# Designing a nanobody against a DUF1380 domain-containing protein

A tryptophan on a helix of the target, a DUF1380 domain-containing protein, offers its broad indole ring to all three CDR loops of the starting nanobody.

Target sequence: MPCLWRHTTKCLSWMPALRTKEKNMYGTCETLCRLLREQYPAETPLNLIVWSPADIEALADGMEYAVSEQDTRAVLARMDAIPEEQQLESGVSAGAVMDLIEQVKEAVPAVMVPADLLETLLTTAEQALWHREWTARDSNHPVPESVTRRLADAAKVRALLKK

Starting nanobody: QVQLQESGGGLVQAGGSLRLSCAASAATISDYRMGWYRQAPGKERAAAAAAYPNGGTDAADSVKGRFTISRDNAKNTVYLQMNSLKPEDTAVYYCAAADRGTAEYGYWGQGTQVTVSS

Predicted structure:
């Protein structure tokens, strides 16, 4: 029922009329201000706990992660998905946010690509890599590590195409 | 594990021709990069030619225009057509295979001797 952030009200029996609002709110300052006005009468006293991009950046710096604007936006948005039960028991702690930063930095961004286009690009890349390998072998030099690594990458992509 | 067996070597006069075959078994070669290497007496093994899954090929400058690598996926076989042979082409010729995505040729045949007499 209750929320603190998009906003909280607790399952605590001391506040039965407060139980059902959005528990977390994510958005621009303008959007959030509008949502608060829509949810609460103007005279309602509120307590808000705000996480900003600067707060995420400061925490990430302490963790030795560089975060982009997109990373900070993703972390802030994911705070919205923290289960209501957890928020009621612990709130949104620095530890929870640190976990979200780690999840975002470990996530691999993906894009949708037509399979035919990907096959064409992959075939071109493979040909170039095989020729670079040949050039090394023809001159009696070791195959460059970059060629080895990119051939392995191409194999991973080719495995995706066979699904 | 692809297994490779060369054949077709032998003694030939300078200016002559030979065709080497490399029969593959235990796996199909359609996704393999196939190559021919040779080792002359007292020398290190050197690349001669390669054939790629997409139909491209490479050849060492010393054999360009004289040696042609080809593959027949239906017969699971790779060929090396050697024309205008010279005494310096005398070597043991090895067939080799590498998975499409690896940098190393991991599978090798036993080799077949080619001897070119003057």
């Amino acid at each position: 029922m209750p929320c603190l952030w998009r906003h909280t009200t607790k399952c605590l029996s001391w506040m039965p009329a407060l139980r059902t609002k959005e528990k977390n709110m994510y958005g621009t300052c303008e959007t959030l201000c509008r949502l608060l006005r829509e949810q609460y009468p103007a005279e309602t006293p509120l307590n808000l706990i705000v996480w900003s991009p600067a707060d995420i950046e400061a925490l990430a710096d302490g963790m030795e992660y560089a975060v982009s604007e997109q990373d900070t936006r993703a972390v802030l948005a994911r705070m919205d998905a923290i289960p209501e039960e957890q928020q009621l028991e612990s709130g949104v702690s620095a530890g929870a946010v640190m976990d979200l930063i780690e999840q975002v930095k470990e996530a691999v961004p993906a894009v949708m690509v037509p399979a035919d286009l990907l096959e064409t690009l992959l075939t071109t890349a493979e040909q170039a890599l095989w020729h670079r390998e040949w050039t090394a072998r023809d001159s009696n030099h070791p195959v460059p590590e970059s060629v080895t690594r990119r051939l392995a990458d191409a194999a991973k992509v080719r495995a995706l195409l066979k699904k | 594990q692809v297994q490779l067996q060369e054949s077709g070597g032998g003694l030939v006069q300078a200016g002559g021709s030979l065709r080497l075959s490399c029969a593959a078994s235990a796996a199909t070669i359609s996704d393999y990069r196939m190559g021919w290497y040779r080792q002359a007496p007292g020398k290190e093994r050197a690349a001669a030619a390669a054939a790629y899954p997409n139909g491209g090929t490479d050849a060492a400058d010393s054999v360009k225009g004289r040696f042609t690598i080809s593959r027949d996926n239906a017969k699971n076989t790779v060929y090396l057509q050697m024309n205008s042979l010279k005494p310096e082409d005398t070597a043991v010729y090895y067939c080799a295979a590498a998975d499409r995505g690896t940098a190393e040729y991991g599978y090798w045949g036993q080799g077949t001797q080619v001897t070119v007499s003057s």

That residue is the target's Trp130, and Trp134 lies one helical turn away. Binding has not been measured, so every structure and outcome here is a computed prediction. Numbering is sequential along each chain and follows no antibody scheme. Each round is compared with the baseline, the best design so far.

## Round 1

What does N54F do in CDR2?

Prediction: The design ranks lower, and the baseline stands. The binder's Asn54 rests against target Gln127 and Trp130. A bulky, nonpolar ring may fit poorly there, but the variant cannot be placed reliably, so its contacts are unknown.

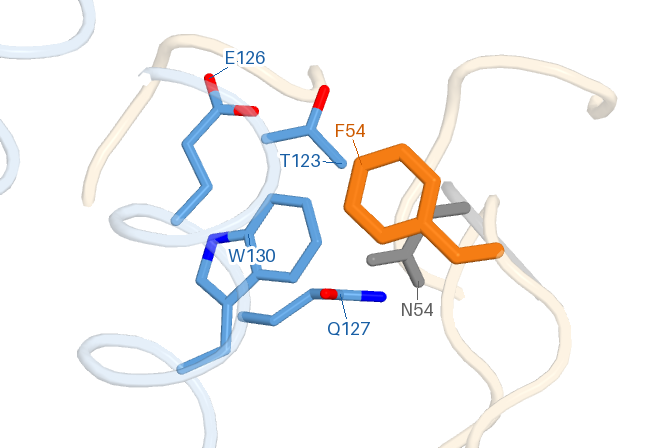
N54F beside target Gln127 and Trp130, with the old side chain gray, the new one orange and target residues blue. Only one of the repeated predictions is pictured each time, with dashes for its possible hydrogen bonds; the description keeps to bonds found in a majority of the models.

## Round 2

What if G101N gives this CDR3 position a side chain?

Prediction: The rank is about the same, so glycine stays. Gly101 only grazes target Leu151, Ala152 and Ala155. Asparagine hydrogen-bonds to Glu126 and lies against Leu151, Ala154 and Ala155. The cost of burying a polar amide may offset these added contacts.

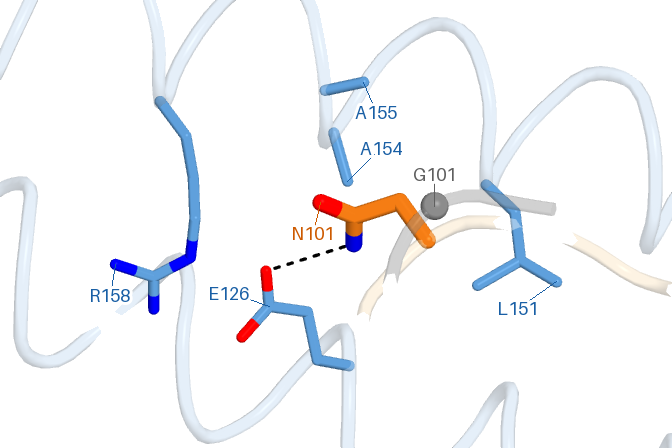
G101N with target Glu126, Leu151, Ala154 and Ala155.

## Round 3

How does D58K/Y105S, spanning CDR2 and CDR3, fare?

Prediction: It comes out roughly level with the baseline and is not kept. Despite its opposite charge, Lys58 hydrogen-bonds to target His131 and leans on Trp134 just as aspartate does. Ser105 gives up most of tyrosine's contact with target Arg137. Either both substitutions matter little or their effects cancel.

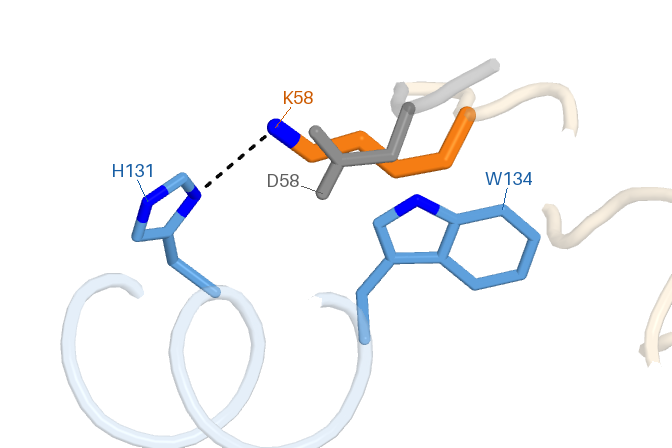
D58K with target His131 and Trp134.

## Round 4

What follows from A50H in CDR2?

Prediction: This design ranks higher and becomes the baseline. Both alanine and histidine touch target Trp134, but an imidazole ring offers the indole more surface than a methyl group, which may explain the gain. The binder's framework residue Ala60 also comes to rest on Trp134.

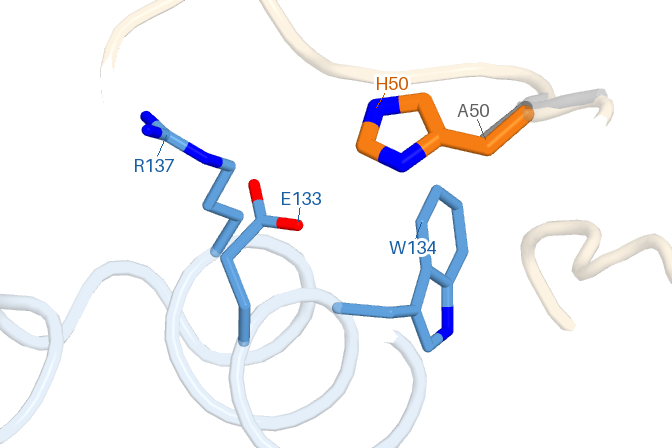
A50H with target Glu133, Trp134 and Arg137.

## Round 5

What happens with D31Y/G101K, in CDR1 and CDR3?

Prediction: The pair ranks far lower and is dropped. Tyrosine cannot form the salt bridge that the binder's Asp31 makes with target Lys162, and lysine puts a long, charged chain where glycine skims target Leu151 and Ala155. No trustworthy model of the complex emerges, and either substitution could be responsible.

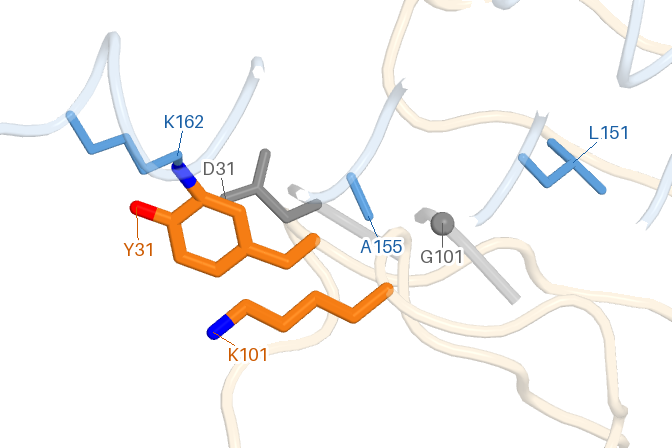
D31Y/G101K with target Leu151, Ala155 and Lys162.

## Round 6

Where does A59V, in CDR2, leave the design?

Prediction: Its rank hardly moves, and Ala59 remains. Valine, like alanine, only brushes target Trp134, so the extra carbons seem to find little to cover. Elsewhere, the binder's Asp61 comes near target Asp138, another negative charge.

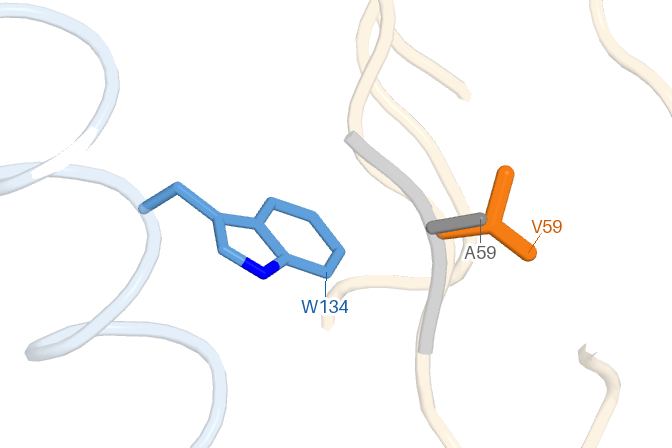
A59V with target Trp134.

## Round 7

What is the effect of D58E/Y105W?

Prediction: The pair ranks higher and joins His50 in the baseline. The longer Glu58 keeps the hydrogen bond to target His131 and the contact with Trp134. Tyr105 by now only skims target Glu133 and Arg137, whereas Trp105 hydrogen-bonds to Glu133, a natural partner for an indole NH.

The binder's Tyr52 also gains a hydrogen bond to the backbone of target Trp130. Meanwhile, its Asp31 loses the salt bridge to Lys162, and its Asp61 nears Asp138. The new hydrogen bonds plausibly outweigh these costs, though neither substitution can be credited alone.

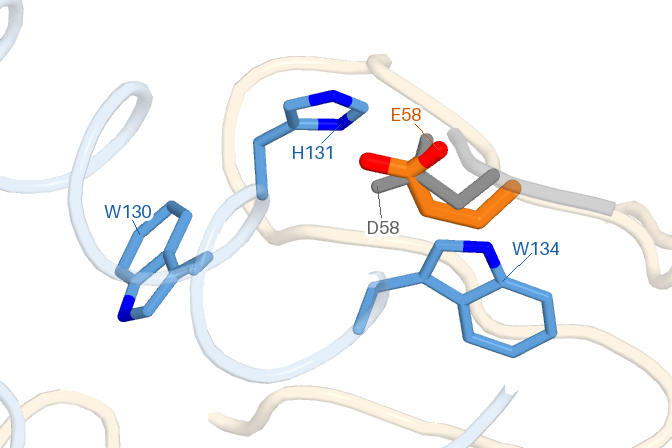
D58E with target Trp130, His131 and Trp134.

## Round 8

How does the design respond to H50V/G101F?

Prediction: It ranks far lower, and neither substitution is kept. Val50 still touches target Trp134 but lacks histidine's flat ring. Phe101 presses on target Ala154, Ala155 and Arg158, along a helix that glycine scarcely meets. Losing the ring at 50, crowding CDR3, or both could explain the fall.

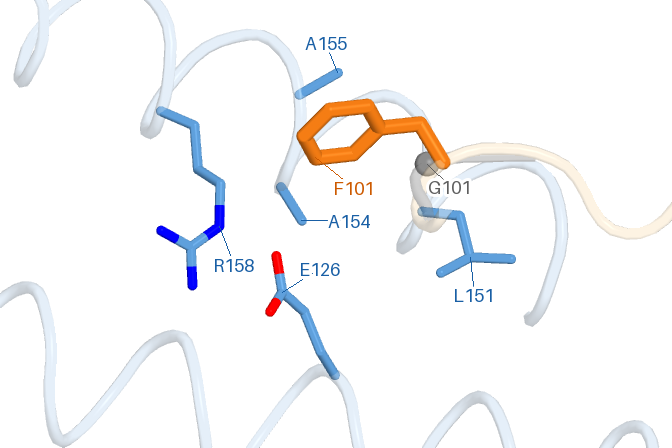
G101F with target Ala154, Ala155 and Arg158.

## Round 9

What does Y52I change in CDR2?

Prediction: The variant ranks lower, so Tyr52 stays. Isoleucine lies against target Gln127 and Trp130 but has no hydroxyl to bond with the Trp130 backbone. The binder's Ala60 also leaves Trp134, while its Asp61 gains a backbone hydrogen bond with Asp138. A branched, wholly nonpolar side chain may suit this partly polar spot poorly.

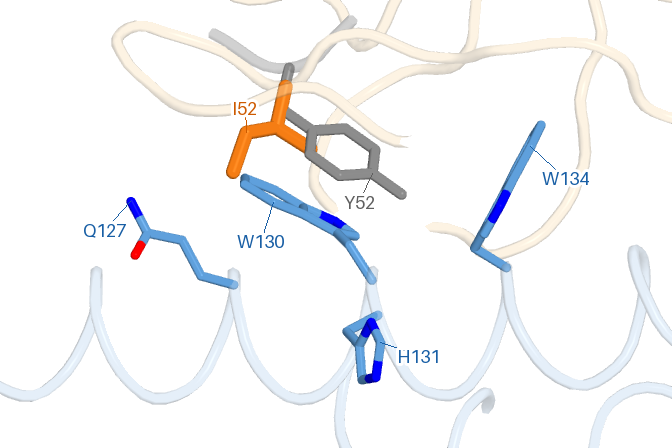
Y52I with target Gln127, Trp130, His131 and Trp134.

## Round 10

What if T102E adds a negative charge to CDR3?

Prediction: The ranking is essentially unchanged, and threonine is retained. Both side chains make only glancing contact with target Leu151, suggesting a peripheral position. The binder's Ala103 picks up contact with target Thr148, to no evident benefit.

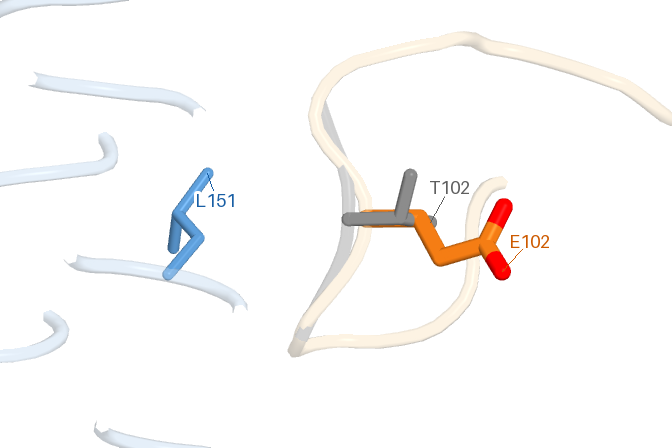
T102E with target Leu151.

## Round 11

How does Y52N/R100Y compare with the baseline?

Prediction: It ranks lower and is set aside. In CDR3, Tyr100 still lies against target Trp130 and Arg158 and removes a positive charge near the latter. However, it loses arginine's salt bridge to Glu126 and backbone hydrogen bond to Trp130. Asn52 touches Trp130 without tyrosine's hydrogen bond, and the binder's Ala60 slips off Trp134. The lost polar contacts are a plausible cause, but the two substitutions cannot be separated.

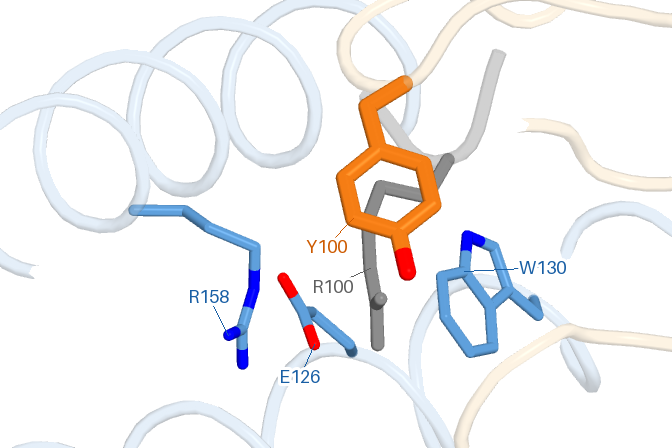
R100Y with target Glu126, Trp130 and Arg158.

## Round 12

What comes of Y52Q?

Prediction: The design ranks about even with the baseline, which keeps Tyr52. Glutamine stays against target Trp130 without bonding to its backbone, so losing that bond probably does not explain the isoleucine result alone. Glutamine is polar and flexible, and here the binder's Ala60 remains on Trp134. A backbone hydrogen bond between Asp61 and target Asp138, and contact between Ala103 and target Glu133, may also compensate.

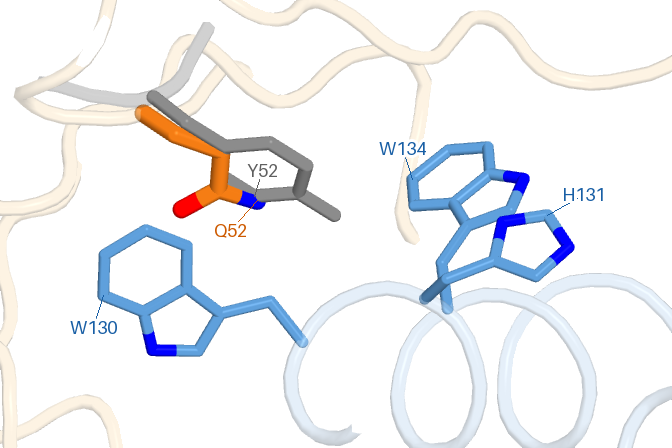
Y52Q with target Trp130, His131 and Trp134.

## Round 13

Where does Y52L/A103P land?

Prediction: It ranks far lower, leaving the baseline as it is. Leu52 touches target Trp130 but forfeits the hydrogen bond. In CDR3, Pro103 preserves alanine's backbone hydrogen bond with target Arg137 and adds contact with Thr148. These contacts do not explain so large a drop. Proline may strain the loop, and leucine may share isoleucine's drawback.

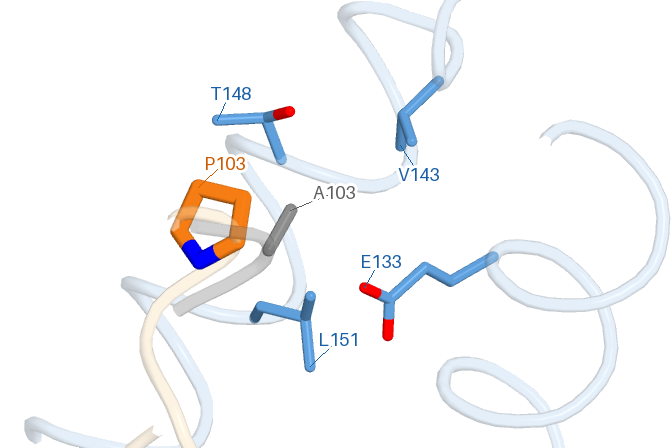
A103P with target Glu133, Val143, Thr148 and Leu151.

## Round 14

What does R33L do in CDR1?

Prediction: Leucine ranks lower, so Arg33 is kept. Arginine both lies along target Trp130 and forms a salt bridge with Glu133, and leucine preserves only the packing. The binder's Arg100 also loses its backbone hydrogen bond to Trp130. New packing by the binder's Asn54, Ala103 and Trp105 apparently cannot replace these polar links, even with Asp61 no longer near target Asp138.

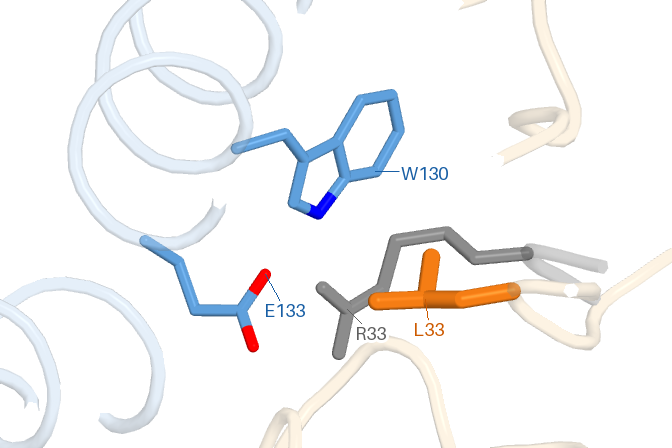
R33L with target Trp130 and Glu133.

## Round 15

What happens when H50A/Y52W redistributes bulk within CDR2?

Prediction: The result ranks lower and is not adopted. Ala50 still touches target Trp134, but the binder's Ala60 loses that contact, mirroring round 4. Trp52 meets target Trp130 without tyrosine's hydrogen bond. New contacts from Asp61 to target Asp138 and from Ala103 to target Glu133 seem insufficient to compensate. Removing histidine probably contributes, while tryptophan's own effect is unresolved.

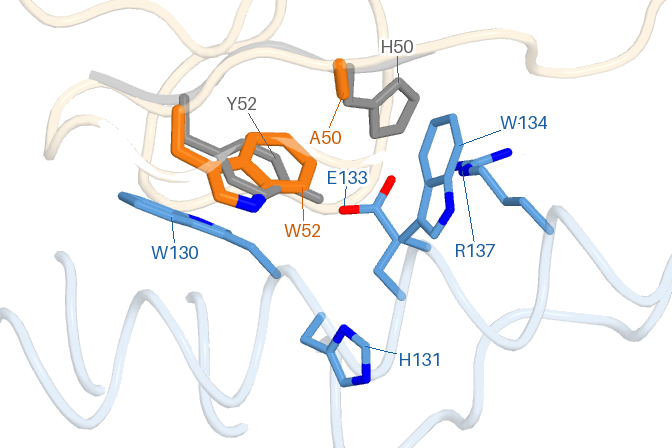
H50A/Y52W with target Trp130, Glu133 and Trp134.

## Which design comes out on top?

The best design carries A50H/D58E/Y105W, from rounds 4 and 7. It ranks far higher than the starting nanobody, and its interface is predicted with moderate confidence.

Final nanobody: QVQLQESGGGLVQAGGSLRLSCAASAATISDYRMGWYRQAPGKERAAAAHAYPNGGTEAADSVKGRFTISRDNAKNTVYLQMNSLKPEDTAVYYCAAADRGTAEWGYWGQGTQVTVSS

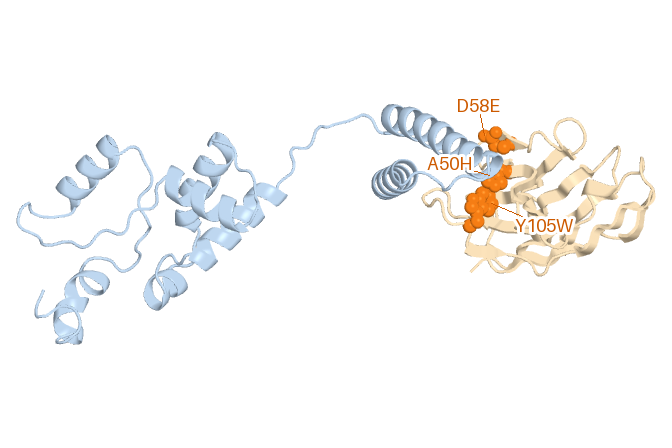
The whole final complex, with the target pale blue, the binder pale orange and the side chains of A50H/D58E/Y105W as orange spheres.

## What does this target want from a binder?

The predictions favor covering the target's Trp130 and Trp134 while pairing with the polar residues around them. The binder's Arg33 and Arg100 do both jobs, lying on Trp130 and forming salt bridges with Glu133 and Glu126, respectively. Position 52 does well with tyrosine and tolerates glutamine. Against Trp134, histidine is preferred to alanine at binder position 50. Glu58 and Trp105, favored as a pair, hydrogen-bond to target His131 and Glu133.

The predictions disfavor Phe54, Ile52 and Leu33 in the binder, each of which trades a polar group for a purely hydrophobic side chain. Large residues at 101 and proline at 103 call for caution, although their steep drops come alongside other substitutions. Val59 and Glu102, at the fringe of the interface, bring no predicted gain.